The starting design was a 125-residue nanobody set against inosine-5'-monophosphate dehydrogenase from Planctomycetota, possibly just one domain of the enzyme. All structures and binding effects described here were computed, and none is an experimental finding. Residues are numbered sequentially along each chain, without an antibody numbering scheme.

Target sequence: MDFQLSLSSESVGATQPDPPLATTPDEPLANVLGLLRAQKQAAVMICEGPQLVGIFTERDALKLLAAGSDLSAPVSSAMSTDLMTIAKDTTVGAAIRLMSEGGYRHLPVVDGDRSPSGVVAVRGIVHYLVEHFPDAVYTQSPSGDRPHAEREGA

Starting nanobody: DVQLVESGGGLVQPGGSLRLSCAASGRTGGIAYMGWFRQAPGKAREFVVAIDILGSTKDAVSLEGRFTISRDNAKNTVYLQINSLRPEDTAVYYCASLTLLDSSAATKEGEYDYWGQGTLVTVSS

Folding the sequences together gives this model.
Amino acid sequence: MDFQLSLSSESVGATQPDPPLATTPDEPLANVLGLLRAQKQAAVMICEGPQLVGIFTERDALKLLAAGSDLSAPVSSAMSTDLMTIAKDTTVGAAIRLMSEGGYRHLPVVDGDRSPSGVVAVRGIVHYLVEHFPDAVYTQSPSGDRPHAEREGA
Amino acid sequence: DVQLVESGGGLVQPGGSLRLSCAASGRTGGIAYMGWFRQAPGKAREFVVAIDILGSTKDAVSLEGRFTISRDNAKNTVYLQINSLRPEDTAVYYCASLTLLDSSAATKEGEYDYWGQGTLVTVSS
Repeated sequence: MDFQLSLSSESVGATQPDPPLATTPDEPLANVLGLLRAQKQAAVMICEGPQLVGIFTERDALKLLAAGSDLSAPVSSAMSTDLMTIAKDTTVGAAIRLMSEGGYRHLPVVDGDRSPSGVVAVRGIVHYLVEHFPDAVYTQSPSGDRPHAEREGA
Repeated sequence: DVQLVESGGGLVQPGGSLRLSCAASGRTGGIAYMGWFRQAPGKAREFVVAIDILGSTKDAVSLEGRFTISRDNAKNTVYLQINSLRPEDTAVYYCASLTLLDSSAATKEGEYDYWGQGTLVTVSS
């Protein structure tokens, strides 16, 4: 299968999005940091009932720690609310373009009622590409002494 | 929240052209689609055209390509170029924004999150 054609036809659902890790806007920042650490996920979704209202990322956590912020404050005080969301049938190519051109490192995936069903992160996209298109990832070795890498056939 | 301000409506003759603008402000980082809808007197609001943040467009087939959307990312502004204007194009034109990148949702009025107040286009001699 051609790499560019796969990007335009494969959905982000095929990249095994991270499961939704969610909390509420009034959760203390200290607890949200604990969630990030315990679940080994790069982002926590902030929901009021079924509705996604924010996202809190490792980048947000680093900003708080660098600023010496009060971790007893609610996560709503520090979460990102400029949310762009995608559907699970959004193409891998569109997600890559959002991340590379738009600067989005995490894309919440929503279902038909706009409720969160997962998160696509840069690492998930990269892992998908390495597993399914090794020729596109490993085609340029400076040493020329690389492990066997063959073109993905049709 | 997103604020949307339309401009450029007015009176034009049949066969003429008009360019509408929609400037977005506020929390624009979540905008996946900007779309144009219109509502003629006594009619339901209908989809005209939309553009996503990646530059892909979707238009209503019945409008025969006379409506073209473009965008200026630096200004958070979309434009609607309307050509070969006909009397049936008389309507209030609304700009709207959607935070979901889904092309099927982009044609549906009920999916859009924020709306402008509209700008009137009148096509008459």

The nanobody used all three binding loops. In CDR1, Arg27 hydrogen-bonded to the target's Thr81, and the Gly29 backbone to its Tyr104. Ala32 and CDR2's Ile53 rested on the target's Met84, while Leu54 lay against Ala94, Arg97 and Leu98 of a target helix. In CDR3, Thr99 and Leu101 paired backbone to backbone with the target's Thr85, and Glu111 and Asp113 formed salt bridges with its Arg114. Each candidate was built on the best design so far, the parent sequence.

The first candidate carried serine in place of Gly29 and aspartate in place of the binder's Leu98. It was predicted to bind more weakly. Gly29 had offered its backbone to the target's Tyr104, while Leu98 only grazed Arg114. An acid near that arginine might seem attractive, but the model found no reliable pose, and either mutation could have been responsible.

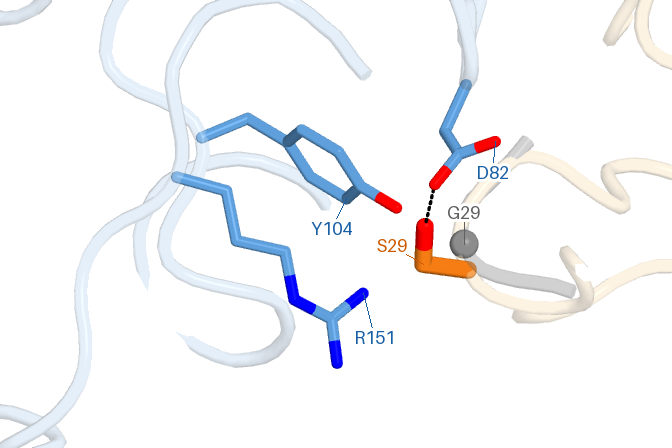
Serine in place of Gly29 near the target's Asp82, Tyr104 and Arg151, with old side chains in gray, new ones in orange and target residues in blue. Here and below, any dashes link polar atoms that lie close in one sampled model; only those that persist from model to model count as bonds in the text.

Proline in place of Leu100, together with valine in place of Leu101, was strongly disfavored by the calculation. The leucines had covered the target's Thr85, Ile86, Arg114 and Leu98, and the variant could not be placed with confidence. Proline restricts the backbone and valine has a shorter reach, so either may have disturbed the stretch that paired with Thr85.

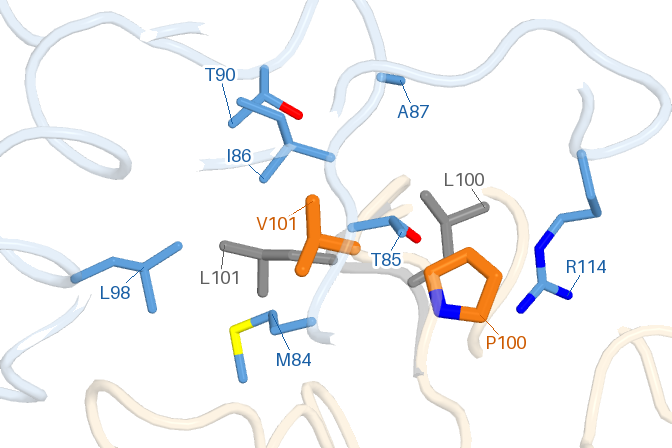
Proline and valine in place of Leu100 and Leu101, overlaid on the earlier pose near the target's Thr85, Ile86 and Leu98.

Next came glutamate in place of Leu54 and lysine in place of Asp102. By the model, this candidate was much less likely to bind. The charges looked complementary, since Leu54 sat by the target's Arg97 and Asp102 near its Asp89, yet no dependable pose emerged. Putting a charge against the nonpolar Ala94 and Leu98 of the target may have been costly, though the lysine was not tested separately.

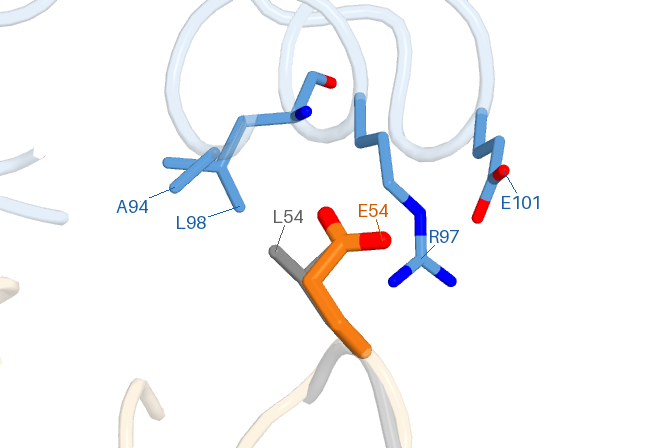
Glutamate in place of Leu54, overlaid on the earlier pose beside the target's Ala94, Arg97, Leu98 and Glu101.

With leucine in place of Ile31 and threonine in place of Leu100, the nanobody was predicted to bind much more tightly. Position 31 only brushed the target's Met84, before and after. Thr100 kept the packing on Thr85 and Ile86, exchanged Arg114 for Val110 as a neighbor, and added a hydrogen bond to Thr85. A small side chain with both a methyl and a hydroxyl plausibly suited this partly polar spot, although the two mutations were never separated. Leu54 lost touch with the target's Leu98. Both mutations entered the parent sequence.

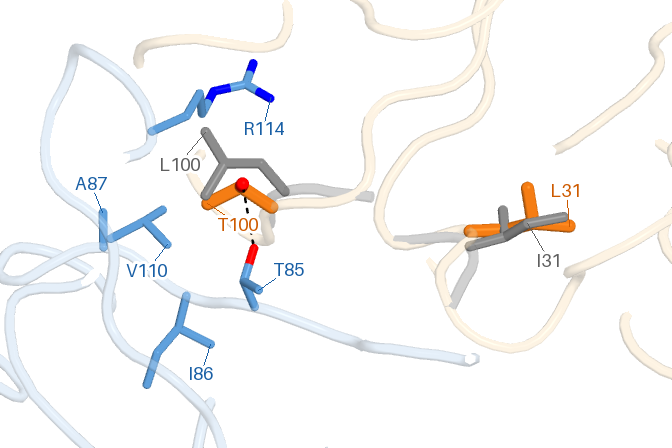
Threonine in place of Leu100 and leucine in place of Ile31, with the target's Thr85, Ile86, Val110 and Arg114.

Serine in place of Gly29, now paired with tyrosine in place of Glu111, was predicted to impair binding severely. In the parent, the Gly29 backbone bonded to the target's Asp82 as well as Tyr104. Serine kept the Tyr104 bond, and both packed on and hydrogen-bonded to Asp82. Tyr111 gave up the glutamate's salt bridge and backbone bond to Arg114 and lay against the target's Gly112. Those losses or strain in CDR1 might have mattered, but the contacts did not settle which.

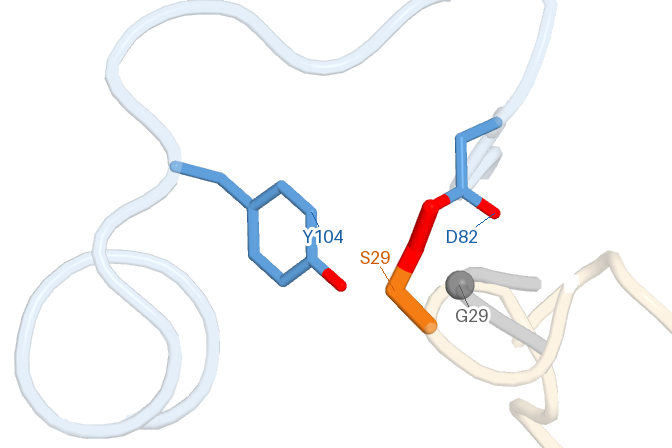
Serine in place of Gly29, beside the target's Asp82 and Tyr104.

The calculation heavily disfavored isoleucine in place of Ala32 combined with tyrosine in place of Thr100. Ala32 had fitted against the target's Met84, and Thr100 against Thr85, Ile86 and Val110. Both replacements were bulkier, so crowding could explain why the model settled on no clear pose.

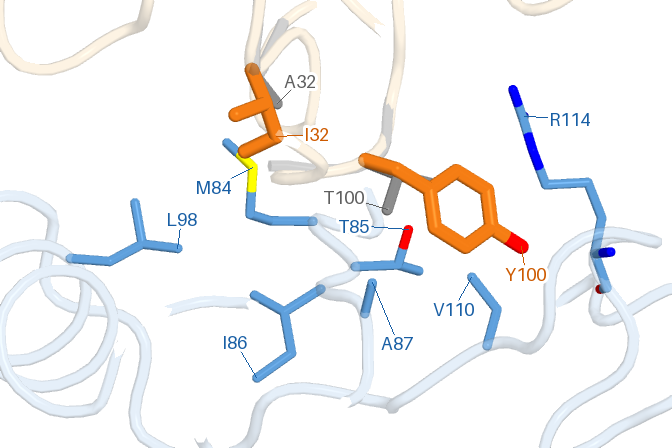
Tyrosine in place of Thr100 and isoleucine in place of Ala32, overlaid on the earlier pose near the target's Met84, Thr85 and Ile86.

Another candidate had phenylalanine in place of Leu101 and tyrosine in place of Glu111. It was predicted to bind more tightly. Phe101 preserved the backbone bonds to the target's Thr85 and Thr90, and its ring packed on Ile86, Thr90, Ala94 and Leu98, apparently filling a largely nonpolar hollow between loop and helix. Leu54 regained the target's Leu98, while Thr99 lost a bond to Thr85 but kept its backbone pairing. Tyr111 held the backbone bond to Arg114 without the salt bridge.

The new ring at 101 was the likelier source of the gain, though it was not tested alone. Tyr111 was evidently tolerable here, which cast more suspicion on Ser29 in their earlier pairing. Phe101 and Tyr111 both joined the parent sequence.

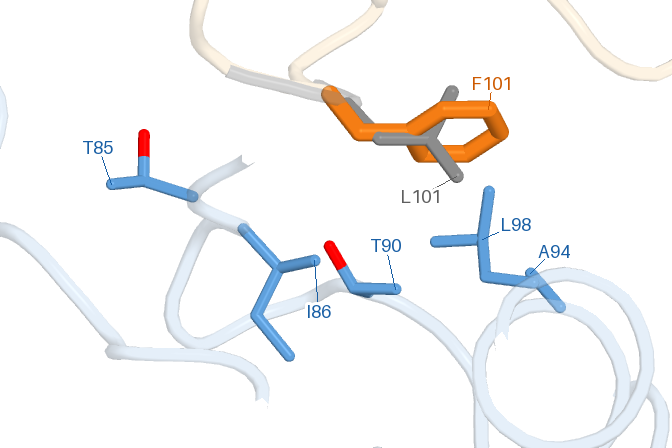
Phenylalanine in place of Leu101, among the target's Thr85, Ile86, Thr90, Ala94 and Leu98.

Asparagine in place of Leu54, along with tyrosine in place of Thr100, made binding far less likely by the model. No trustworthy pose remained. Asparagine put a polar group where leucine had covered the target's helix, and tyrosine again put a large ring where threonine had bonded to Thr85. Either could have spoiled the fit.

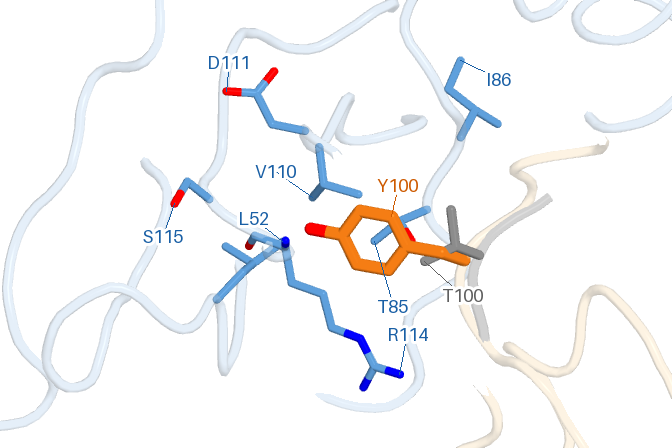
Tyrosine in place of Thr100, overlaid on the earlier pose near the target's Thr85, Ile86, Val110 and Arg114.

A candidate with tyrosine in place of Thr99 and glycine in place of Tyr112 was predicted to bind far more weakly. Thr99 had paired with the backbone of the target's Thr85, whereas Tyr112 scarcely reached Arg114. The variant's placement was uncertain. Bulk at 99 may have hindered the pairing, or glycine may have loosened CDR3.

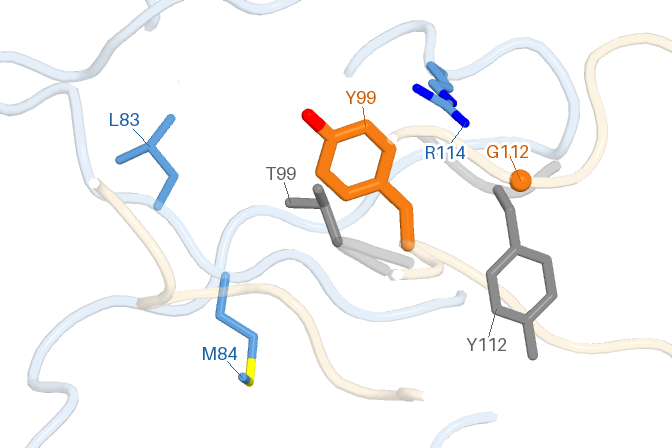
Tyrosine in place of Thr99 and glycine in place of Tyr112, overlaid on the earlier pose near the target's Leu83, Met84 and Arg114.

Leucine in place of Gly29 and proline in place of Gly30 were together expected to impair binding sharply. Gly29 had bonded to the target's Asp82 and Tyr104, and Gly30 had skimmed Asp82, Leu83 and Met84. Glycine permits backbone angles that other residues resist, so the lack of a convincing pose may have reflected a loop unable to take its former shape.

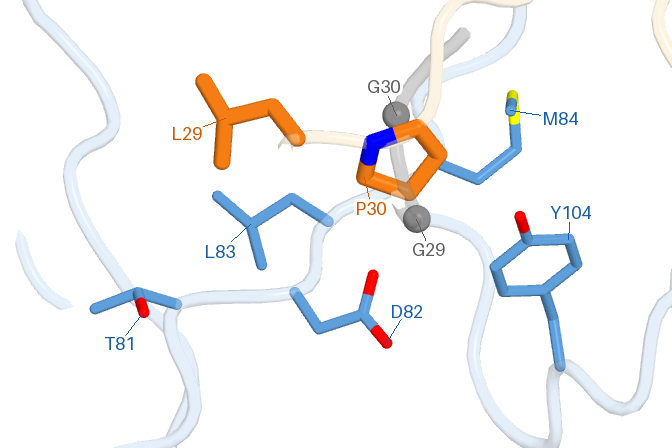
Leucine and proline in place of Gly29 and Gly30, near the target's Asp82, Leu83, Met84 and Tyr104.

Tyrosine in place of Arg27, with serine in place of Gly30, was disfavored by the calculation. Ser30 made new hydrogen bonds to the target's Asp82 and Tyr104 and paired with the Leu83 backbone. However, Gly29 lost its own bonds to Asp82 and Tyr104, Thr99 lost its pairing with Thr85, and Tyr27 found no lasting contact to replace the arginine's bond to Thr81. The new bonds seemed to come at the expense of existing ones.

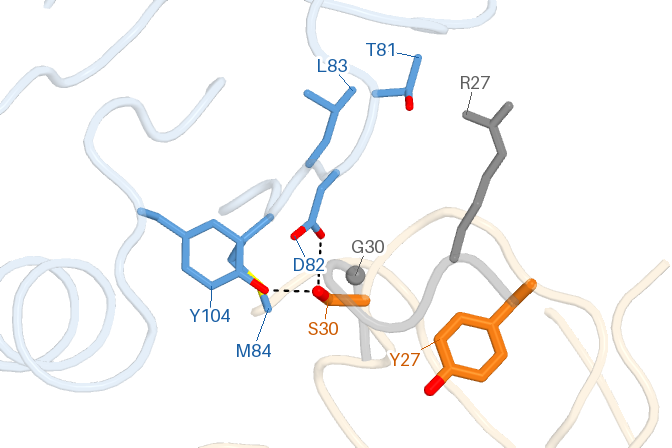
Serine in place of Gly30 and tyrosine in place of Arg27, with the target's Thr81, Asp82, Leu83 and Tyr104.

The model rated a candidate with histidine in place of Arg27 and isoleucine in place of Gly29 as much less likely to bind. Both positions had anchored CDR1, through the target's Thr81, Asp82 and Tyr104, and the variant had no well-defined pose. Histidine lacks arginine's reach, and branched isoleucine probably suited the glycine's site poorly.

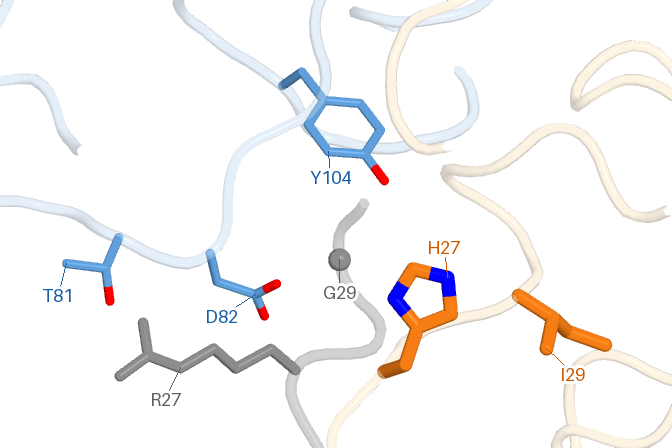
Isoleucine in place of Gly29 and histidine in place of Arg27, overlaid on the earlier pose near the target's Thr81, Asp82 and Tyr104.

Isoleucine in place of Gly29 was also tried with tryptophan in place of Tyr112, and predicted binding was again far weaker. The pose was unresolved. Arg27 was intact this time and Tyr112 had been marginal to the interface, which pointed toward position 29 without clearing the tryptophan.

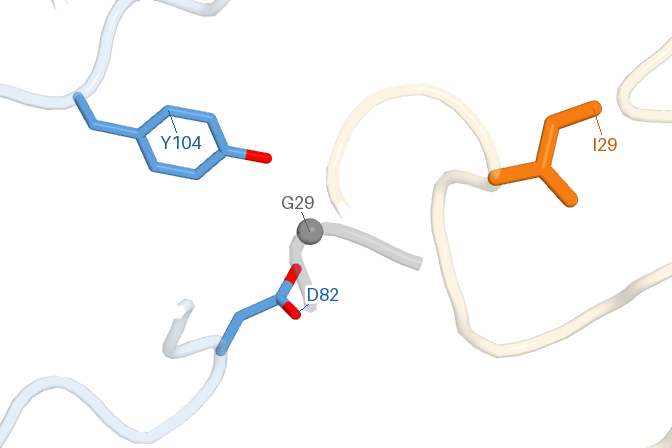
Isoleucine in place of Gly29, overlaid on the earlier pose beside the target's Asp82 and Tyr104.

Threonine in place of Gly29 and arginine in place of the binder's Leu98 were strongly disfavored by the calculation. The model could not seat this variant reliably. Threonine added branching where the glycine backbone had met the target's Asp82 and Tyr104, and arginine brought a like charge toward Arg114, so both were plausible culprits.

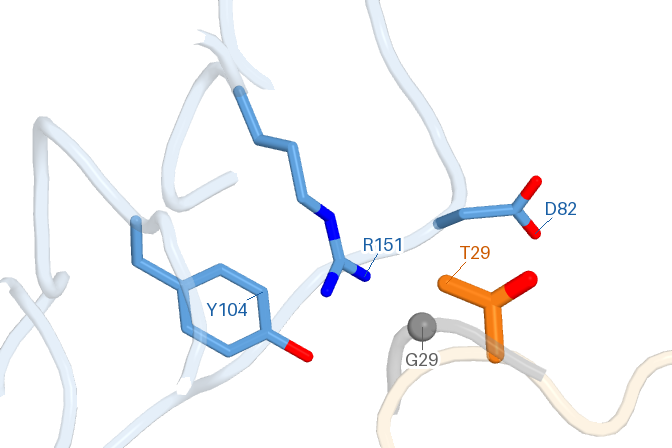
Threonine in place of Gly29, near the target's Asp82, Tyr104 and Arg151.

Leucine in place of both Gly30 and Tyr112 was predicted to impair binding greatly. Leu30 made only glancing contact with the target's Met84 and Tyr104, and Leu112 lost the tyrosine's faint touch on Arg114. Gly29's bond to Tyr104 and Thr99's pairing with Thr85 disappeared, as they had with Ser30, suggesting that a side chain at 30 shifted the way the loops sat.

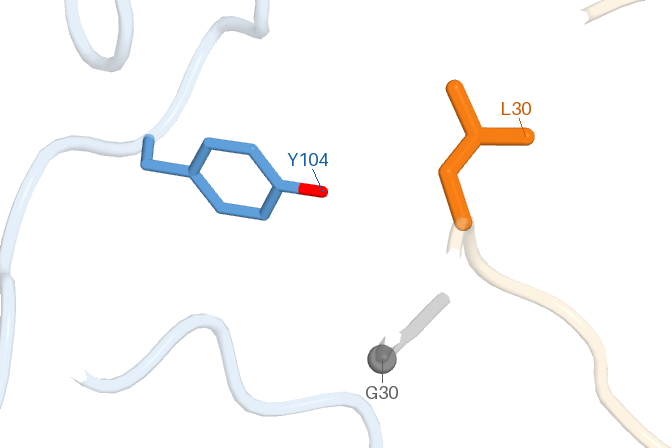
Leucine in place of Gly30 near the target's Tyr104, with the old binder overlaid on the new pose.

The best design overall carried Leu31, Thr100, Phe101 and Tyr111. It was predicted to bind much more tightly than the starting nanobody, with a confidently modelled interface.

Best sequence: DVQLVESGGGLVQPGGSLRLSCAASGRTGGLAYMGWFRQAPGKAREFVVAIDILGSTKDAVSLEGRFTISRDNAKNTVYLQINSLRPEDTAVYYCASLTTFDSSAATKEGYYDYWGQGTLVTVSS

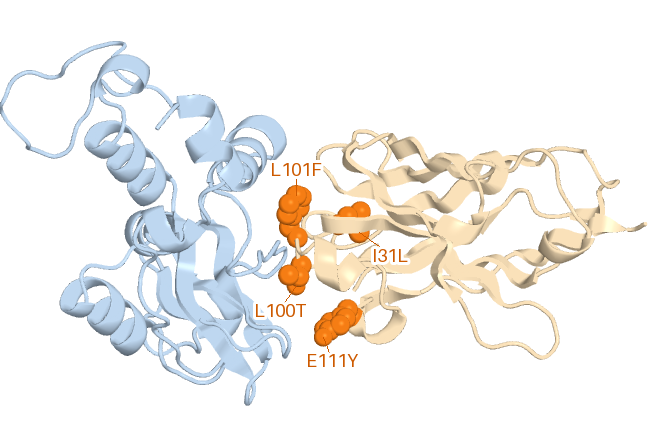
The whole final complex, with the target in pale blue, the binder in pale orange and side chains that differ from the start as orange spheres.

For this target, the predictions favor a CDR3 that pairs its backbone with the target's Thr85 through positions 99 and 101. They favor a small hydroxyl-bearing side chain at 100 and an aromatic ring at 101, directed toward the target's Ile86, Thr90, Ala94 and Leu98. Nonpolar Leu54 covers the helix, and Ala32 and Ile53 cover Met84. At the edges, the preferred design keeps Arg27 for the target's Thr81 and Asp113 for its Arg114, while a second acid at 111 appears dispensable.

Because mutations came in pairs, the warnings are inferences. The predictions argue against polar or charged replacements at 54, large rings at 99 or 100, proline at 100, and charges at the binder's position 98. Candidates that replaced Tyr112 also fared badly, though each had another suspect mutation. Most consistently, the predictions favor keeping glycine at 29 and 30, where the binder's backbone approaches the target's Asp82 and Tyr104.